Designing a minibinder against mealybug Vhl

A phenylalanine sits on one of the strands of our site, with greasy loop residues nearby and lysines and arginines among its neighbours. The site belongs to Vhl from the mealybug Planococcus citri, and our sequence may cover just one domain of that protein.

Here is the target: MSIFKSVSSIQAMKLRSQTSEPISIRFFNLSVVSADLLWIDYEGNFKPYLSLKPKQFVDVNTFSGHYWIIREKNTDKTLLLNNQEYFCADEQKLKDYRMGMRKNSSKPSRYCVAISKPIPELKTIVINYLSNYMRNCDNVKHLEIPKTLKKEIIDKIHHDNRSIHDCLEDKDRCLKVLNPEVPNS

And here is the starting binder, 64 residues forming two helices joined by an acidic loop: MLSLEEYLEEQLKVLEEIMRELKKEFEESDDDDGDDYAYIFRQAQYNYNQLKKLLERVRREKRQ

The predicted pose of the binder on its target:
């Protein structure tokens, strides 16, 4: 299975937002990368909403029944919202969240959503490491590894070669995010 | 380019900083925001534990 099919999988679900009760969501970026938050509109189109640097959070006033997704900035790789590829709040989830609170609340309901990077399986890490090291599919053929893993490495090399020239600036930035200034001030 | 081990170590370091900051906010808050920080802390802790298990496996396989 290729890690590059995540976006296609979400699009195949044909998610569409439907407006119900007003809610407030706090999105908190727990990953090491900048994240693009997107709203799936009433027709199923992905609408860019805002970006979050590591350690940033934002409060968004929205509605239950609305679908949200999150992508790594510049690479469009899948990120997770509360460990799922998409997030849609409903009244039962909000009630469950509030039951987890330790005190009687007199404040408006807020639902917290953590943004995280998928925990890579060892297989995926090996694929990414070898694909970056090899650069050439012929070198992969000589590895003593299962054929399915060879195919996944070759597929990633082809994918990365297509995009390498488009993303030359990002190699050194993915580990440190300078966030002194929040843009909308 | 960082090695796989170095990459995982940097991710764990960021999560430790986030958890430390969230714990401070939870302890200093007397309202509903404190509960929100505690909730997010548990999410960060889950991710940290999973990555730490992965790092330990990577180190073990690197030795043989």
């Amino acid at each position: 299975m290729s890690i590059f099919k995540s976006v296609s999988s979400i699009q195949a679900m044909k998610l569409r937002s439907q407006t119900s009760e007003p809610i407030s969501i706090r999105f908190f970026n727990l990953s090491v990368v900048s994240a693009d938050l997107l709203w799936i509109d009433y027709e199923g189109n992905f609408k860019p909403y805002l970006s979050l640097k590591p350690k940033q959070f934002v409060d968004v006033n929205t509605f239950s029944g609305h679908y949200w997704i999150i992508r790594e900035k510049n690479t469009d790789k899948t990120l997770l919202l509360n460990n799922q590829e998409y997030f849609c709040a409903d009244e039962q989830k909000l009630k469950d969240y509030r039951m987890g609170m330790r005190k009687n609340s007199s404040k408006p309901s807020r639902y917290c959503v953590a943004i995280s990077k998928p925990i890579p399986e060892l297989k995926t890490i090996v694929i990414n490491y070898l694909s970056n090291y090899m650069r050439n599919c012929d070198n992969v053929k000589h590895l003593e590894i299962p054929k399915t893993l060879k195919k996944e490495i070759i597929d990633k090399i082809h994918h990365d070669n297509r995009s390498i020239h488009d993303c030359l600036e990002d190699k050194d930035r993915c580990l440190k995010v300078l966030n002194p200034e929040v843009p909308n001030s | 380019m960082l090695s796989l081990e170095e990459y995982l170590e940097e991710q764990l370091k960021v999560l430790e900083e986030i958890m430390r900051e969230l714990k401070k906010e939870f302890e200093e808050s007397d309202d509903d925001d404190g509960d929100d920080y505690a909730y997010i802390f548990r999410q960060a802790q889950y991710n940290y534990n999973q990555l730490k298990k992965l790092l330990e496996r990577v180190r073990r396989e690197k030795r043989q």

Nothing here is measured; every structure and every effect on binding is a prediction. A script chooses the mutations, and each mutant is built from, and compared with, the running best. Mutations always refer to the binder.

1. We begin by evaluating L4->Y, I18->Y and Y46->T, and the result is a predicted looser binder than the starting design. In the first helix, L4 rests on target I125 and I18 on target L30 and K55; in the second, Y46 meets target N83. The mutant cannot be placed reliably on the target. Its new tyrosines may be too bulky, but we cannot separate the mutations.

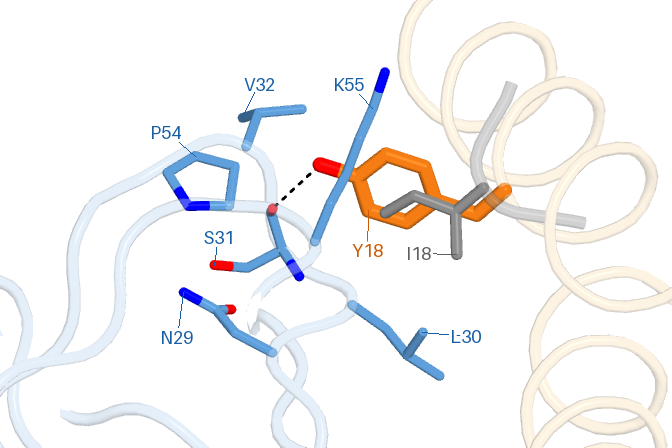
I18->Y near target L30, V32 and K55, with the old side chain gray, the new one orange and target residues blue. Dashes in these pictures mark polar contacts in a single prediction; the text counts only contacts that most of the models share.

2. For predicted binding, D33->P, A44->R and L54->G are harmful. Loop residue D33 forms a salt bridge with target R110, while in the second helix A44 grazes target L30 and L54 lies against target P120 and I125. The mutant's placement is uncertain. Proline removes a charge partner, arginine brings charge toward a greasy spot, and glycine tends to weaken helices, so any could contribute.

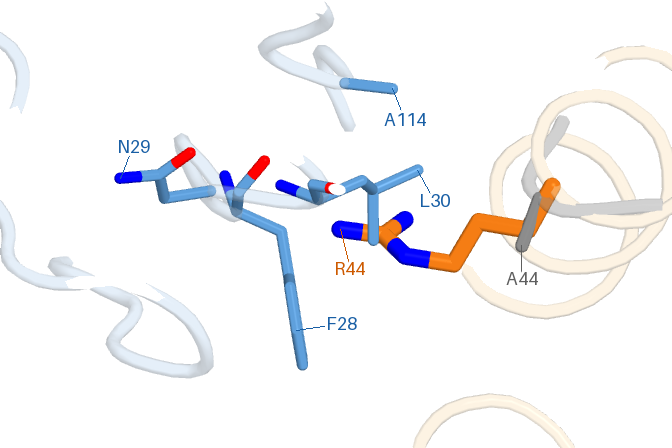
A44->R, overlaid on the earlier design's pose, near target F28, L30 and A114.

3. Once D36->N, R57->V and E61->D are in place, the binder is expected to hold more loosely. All lie in the second helix. D36 pairs with target R110 and hydrogen-bonds to target Y97, while R57 and, faintly, E61 reach target L122. No dependable complex emerges. Asparagine perhaps gives up the salt bridge with little in return, and valine and aspartate are poorer helix formers.

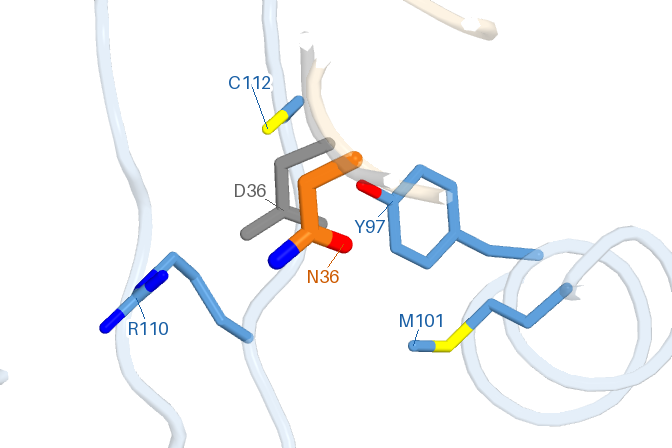
D36->N, overlaid on the earlier design's pose, near target Y97, R110 and C112.

4. Next come L4->F and Y7->F, giving a binder predicted to be looser than the running best. Phenylalanine enlarges the side chain facing target I125 and removes the hydroxyl with which Y7 hydrogen-bonds to target K117. Without a trustworthy complex, we cannot say which matters.

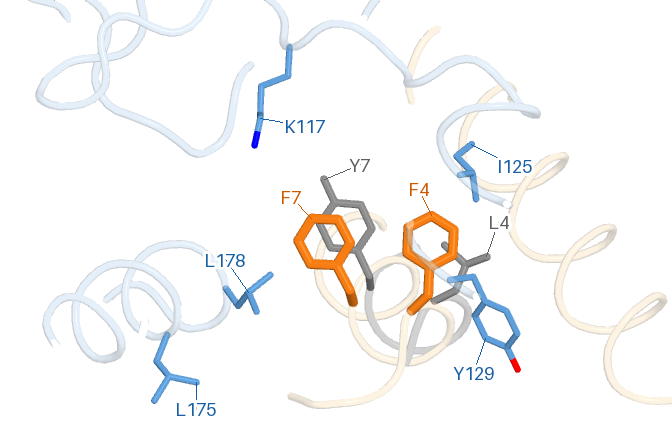
L4->F and Y7->F near target K117, I125 and Y129.

5. For predicted binding, Y46->W and L54->A are strongly beneficial, and this mutant becomes the running best. Where Y46 meets target N83, W46 lies against target I119, a natural hydrophobic partner for its broad ring. A54 only brushes target P120 and I125. The binder repositions, bringing its L8 onto target P120 and breaking its D31 salt bridge with target K107. Alanine may make room while preserving the helix, as glycine would not, though the pair shares the credit.

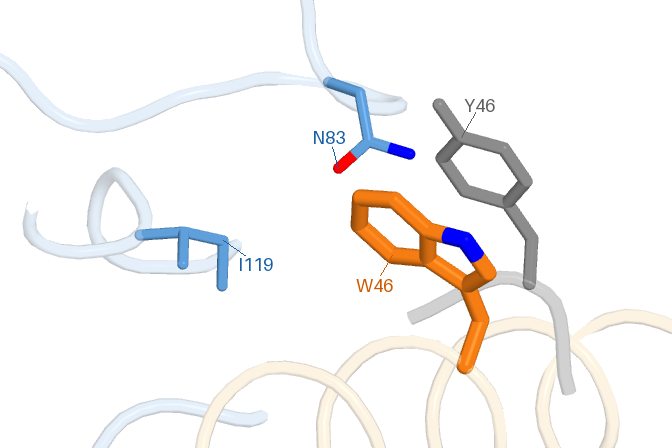
Y46->W with target N83 and I119.

6. Once we introduce L8->A and E17->L, the modelled binder holds far more loosely. In the first helix, L8 covers target P120 and E17 forms a salt bridge with target K55. The mutant has no well-defined placement, plausibly because alanine is too short and leucine has no charge to offer.

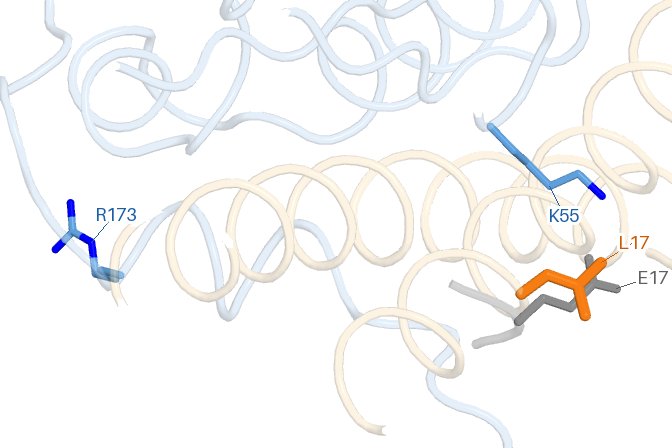
E17->L with target K55 and R173.

7. Now we evaluate E25->D, L51->A and R57->H, and the predicted binder is much looser than the running best. Position 25 stays clear of the target. L51, in the second helix, sits against target I119, which alanine scarcely reaches, and position 57 trades a glancing contact with target I125 for one with target E121. The binder moves, separating L8, Q11 and I40 from target P120, S31 and A114, respectively. Lost hydrophobic support at I119 is a reasonable suspect.

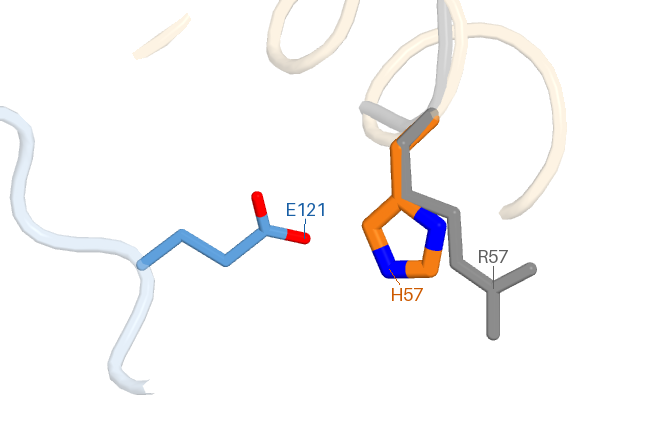
R57->H near target E121, with the old binder overlaid on the new pose.

8. For predicted binding, D36->I, Y39->S and V58->Y are very harmful. D36 pairs with target R110, Y39 hydrogen-bonds to target N82 and covers target C112, and V58 touches target I125. We get no reliable complex. Isoleucine cannot form the salt bridge, serine probably leaves a gap, and tyrosine may crowd the target's helix.

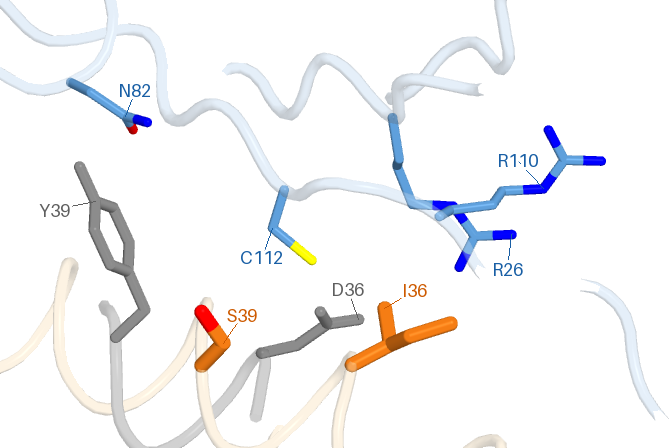
D36->I and Y39->S near target R26, N82, R110 and C112.

9. Once Q50->L and V58->L are made, computed binding is far weaker. These second-helix positions face target I119 and I125, so leucine looks chemically suitable. Yet the mutant cannot be positioned with confidence, and the contacts do not explain why.

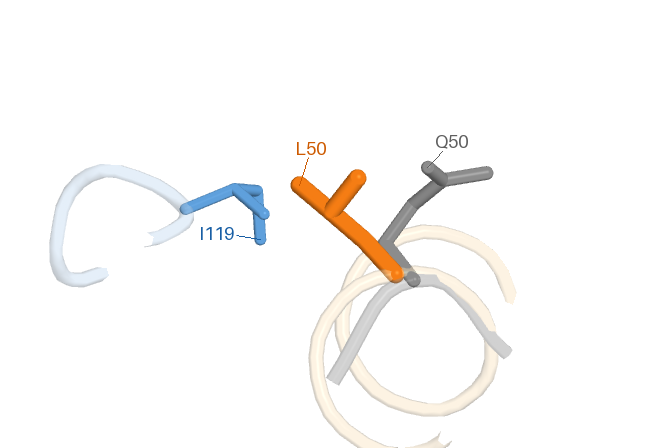
Q50->L, overlaid on the earlier design's pose, beside target I119.

10. Here we evaluate Y7->I and E25->L, which yield a predicted tighter binder, our new running best. Y7 leans on target V32 and K117, whereas I7 only skims them. Position 25 has no lasting target contact either way, and binder I40 gains contact with target L30. A smaller residue at 7 may let the helices settle, but the contacts offer little explanation.

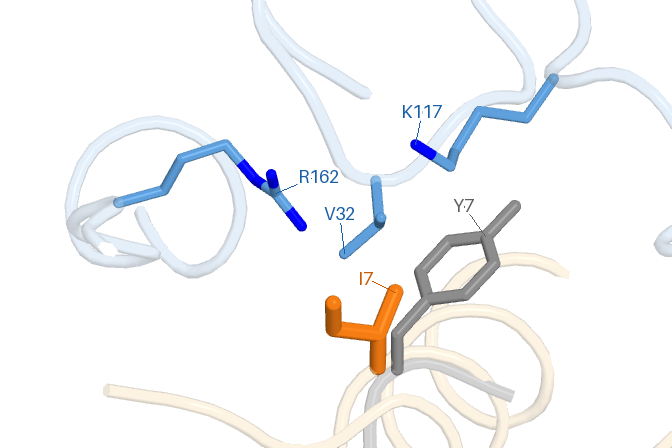
Y7->I near target V32 and K117.

11. For predicted binding, Q43->W and Q64->V are severely harmful. Q43, midway along the second helix, sits against target A114, while terminal Q64 just grazes target Y129. The mutant finds no convincing placement. Crowding by tryptophan in the middle of the interface seems the likelier cause.

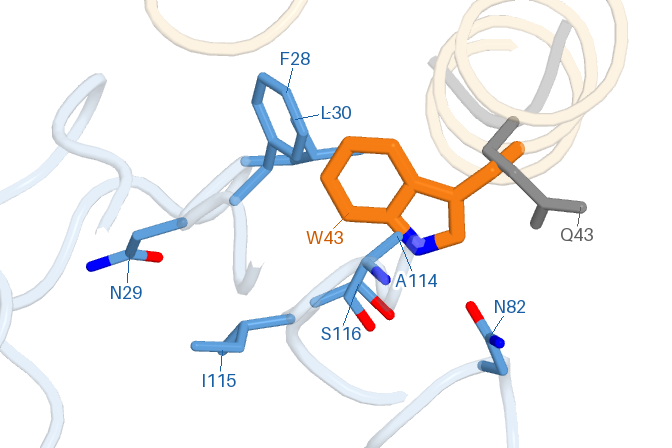
Q43->W, overlaid on the earlier design's pose, near target F28, N82 and A114.

12. Once D36->F, I40->M and E61->L are in place, the binder is expected to bind more loosely. F36 gives up the salt bridge to target R110 and spreads over target R26, F28, F57 and C112. M40 keeps target F28, C112 and A114 but loses L30. L61 turns a faint contact into fuller packing with target I125, V126 and Y129. Binder E21 gains a salt bridge with target K55, but W46 leaves target I119, D35 leaves target M101 and Y39 leaves target Y97. The losses apparently outweigh the gains.

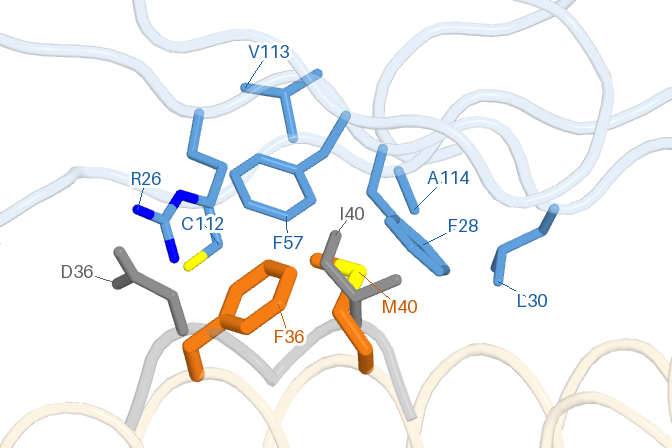
D36->F and I40->M among target R26, F28, L30, F57, C112 and A114.

13. We turn to M1->F and Q11->N, and the binder is predicted to be far looser than the running best. Terminal M1 touches target D160. Q11, in the first helix, hydrogen-bonds to the backbone of target L30 and V32. The mutant's position is unresolved. Asparagine keeps the amide but is one carbon shorter, so it may fall short of that backbone.

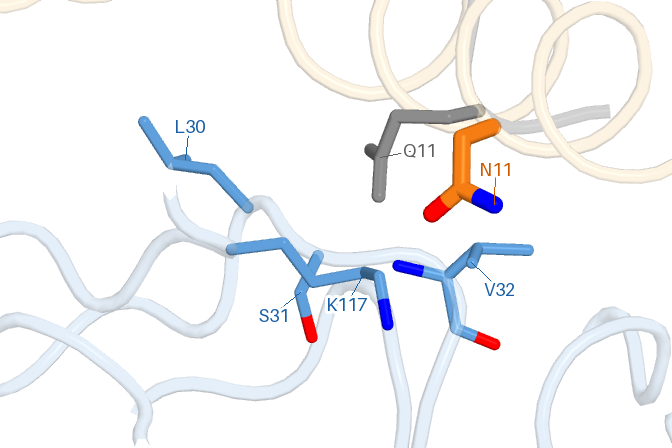
Q11->N, overlaid on the earlier design's pose, near target L30, S31 and V32.

14. For predicted binding, I7->Q, D36->F and Q50->E are beneficial, and we carry them forward. Q7 only brushes target K117, and E50 keeps its predecessor's contact with target I119. F36 again exchanges the R110 salt bridge for target R26, F28, F57 and C112, a patch whose rings should suit an aromatic partner. The binder shifts, and its I18 reaches target F28, while D33, D35 and Y39 release target R110, M101 and Y97. Unlike mutant 12, this one retains I40 and the W46 contact, so the value of F36 may depend on its company.

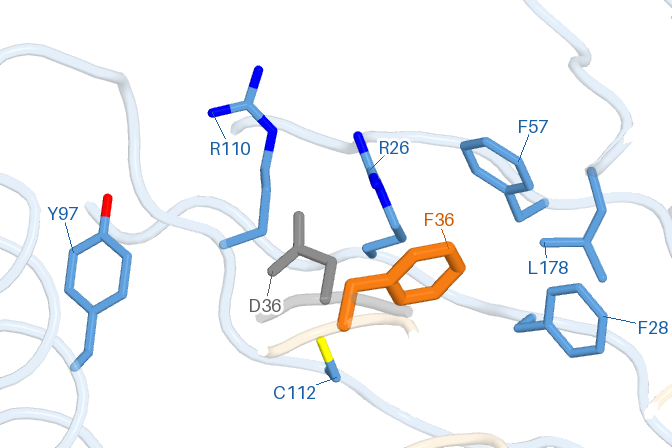
D36->F among target R26, F28, F57, R110 and C112.

15. Once we make M1->F, L4->Q and I18->L, modelled binding is far looser. Position 1 lets go of target D160, and position 4 of target I125 and N128. L18 keeps target F28 and K55 but loses L30. The binder settles differently, gaining contacts with target I164 and K107, while L8 leaves target P120 and Q11 loses its hydrogen bond to target L30. This suggests that the start of the first helix loses its anchorage.

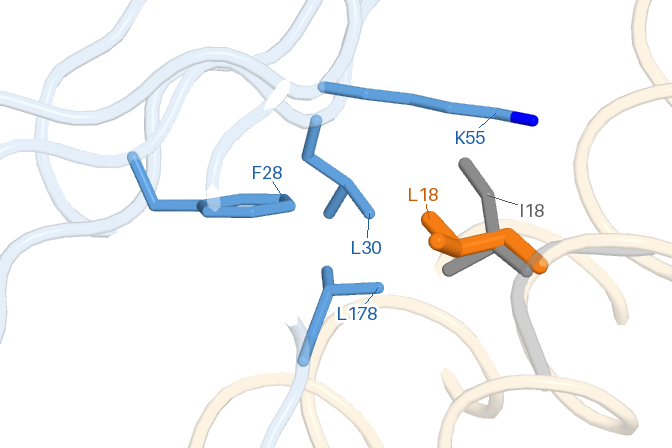
I18->L near target F28, L30 and K55, with the old binder overlaid on the new pose.

The overall best is mutant 14, which carries Y7->Q, E25->L, D36->F, Y46->W, Q50->E and L54->A. It has a confidently modelled interface and is predicted to bind far better than the start.

Its sequence is: MLSLEEQLEEQLKVLEEIMRELKKLFEESDDDDGDFYAYIFRQAQWNYNELKKALERVRREKRQ

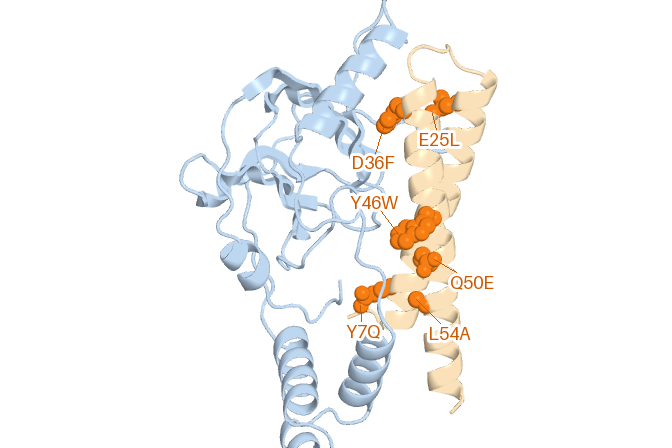
The final complex, with the target pale blue, the binder pale orange and side chains that differ from the start as orange spheres.

So what does this target want? No mutation is tested alone, so these are inferences. The predictions favor hydrophobic cover for target F28 and its neighbours, from binder I18, I40 and, in the right company, an aromatic at 36. They favor tryptophan at 46 and leucine at 51 against target I119, and leucines at 4 and 8, alanine at 54 and valine at 58 around target P120 and I125.

Among polar contacts, they favor glutamine at 11 for the backbone of target L30 and V32, glutamate at 17 for target K55, and Y39 and Q43 for target N82 and N83. The starting salt bridges to target K107 and R110 appear dispensable.

The predictions disfavor mutants with added rings at 4, 18, 43 or 58, shortened side chains at 8, 11, 39 or 51, or glycine at 54. Added hydrophobic bulk seems to help only where it fits and leaves these other contacts intact.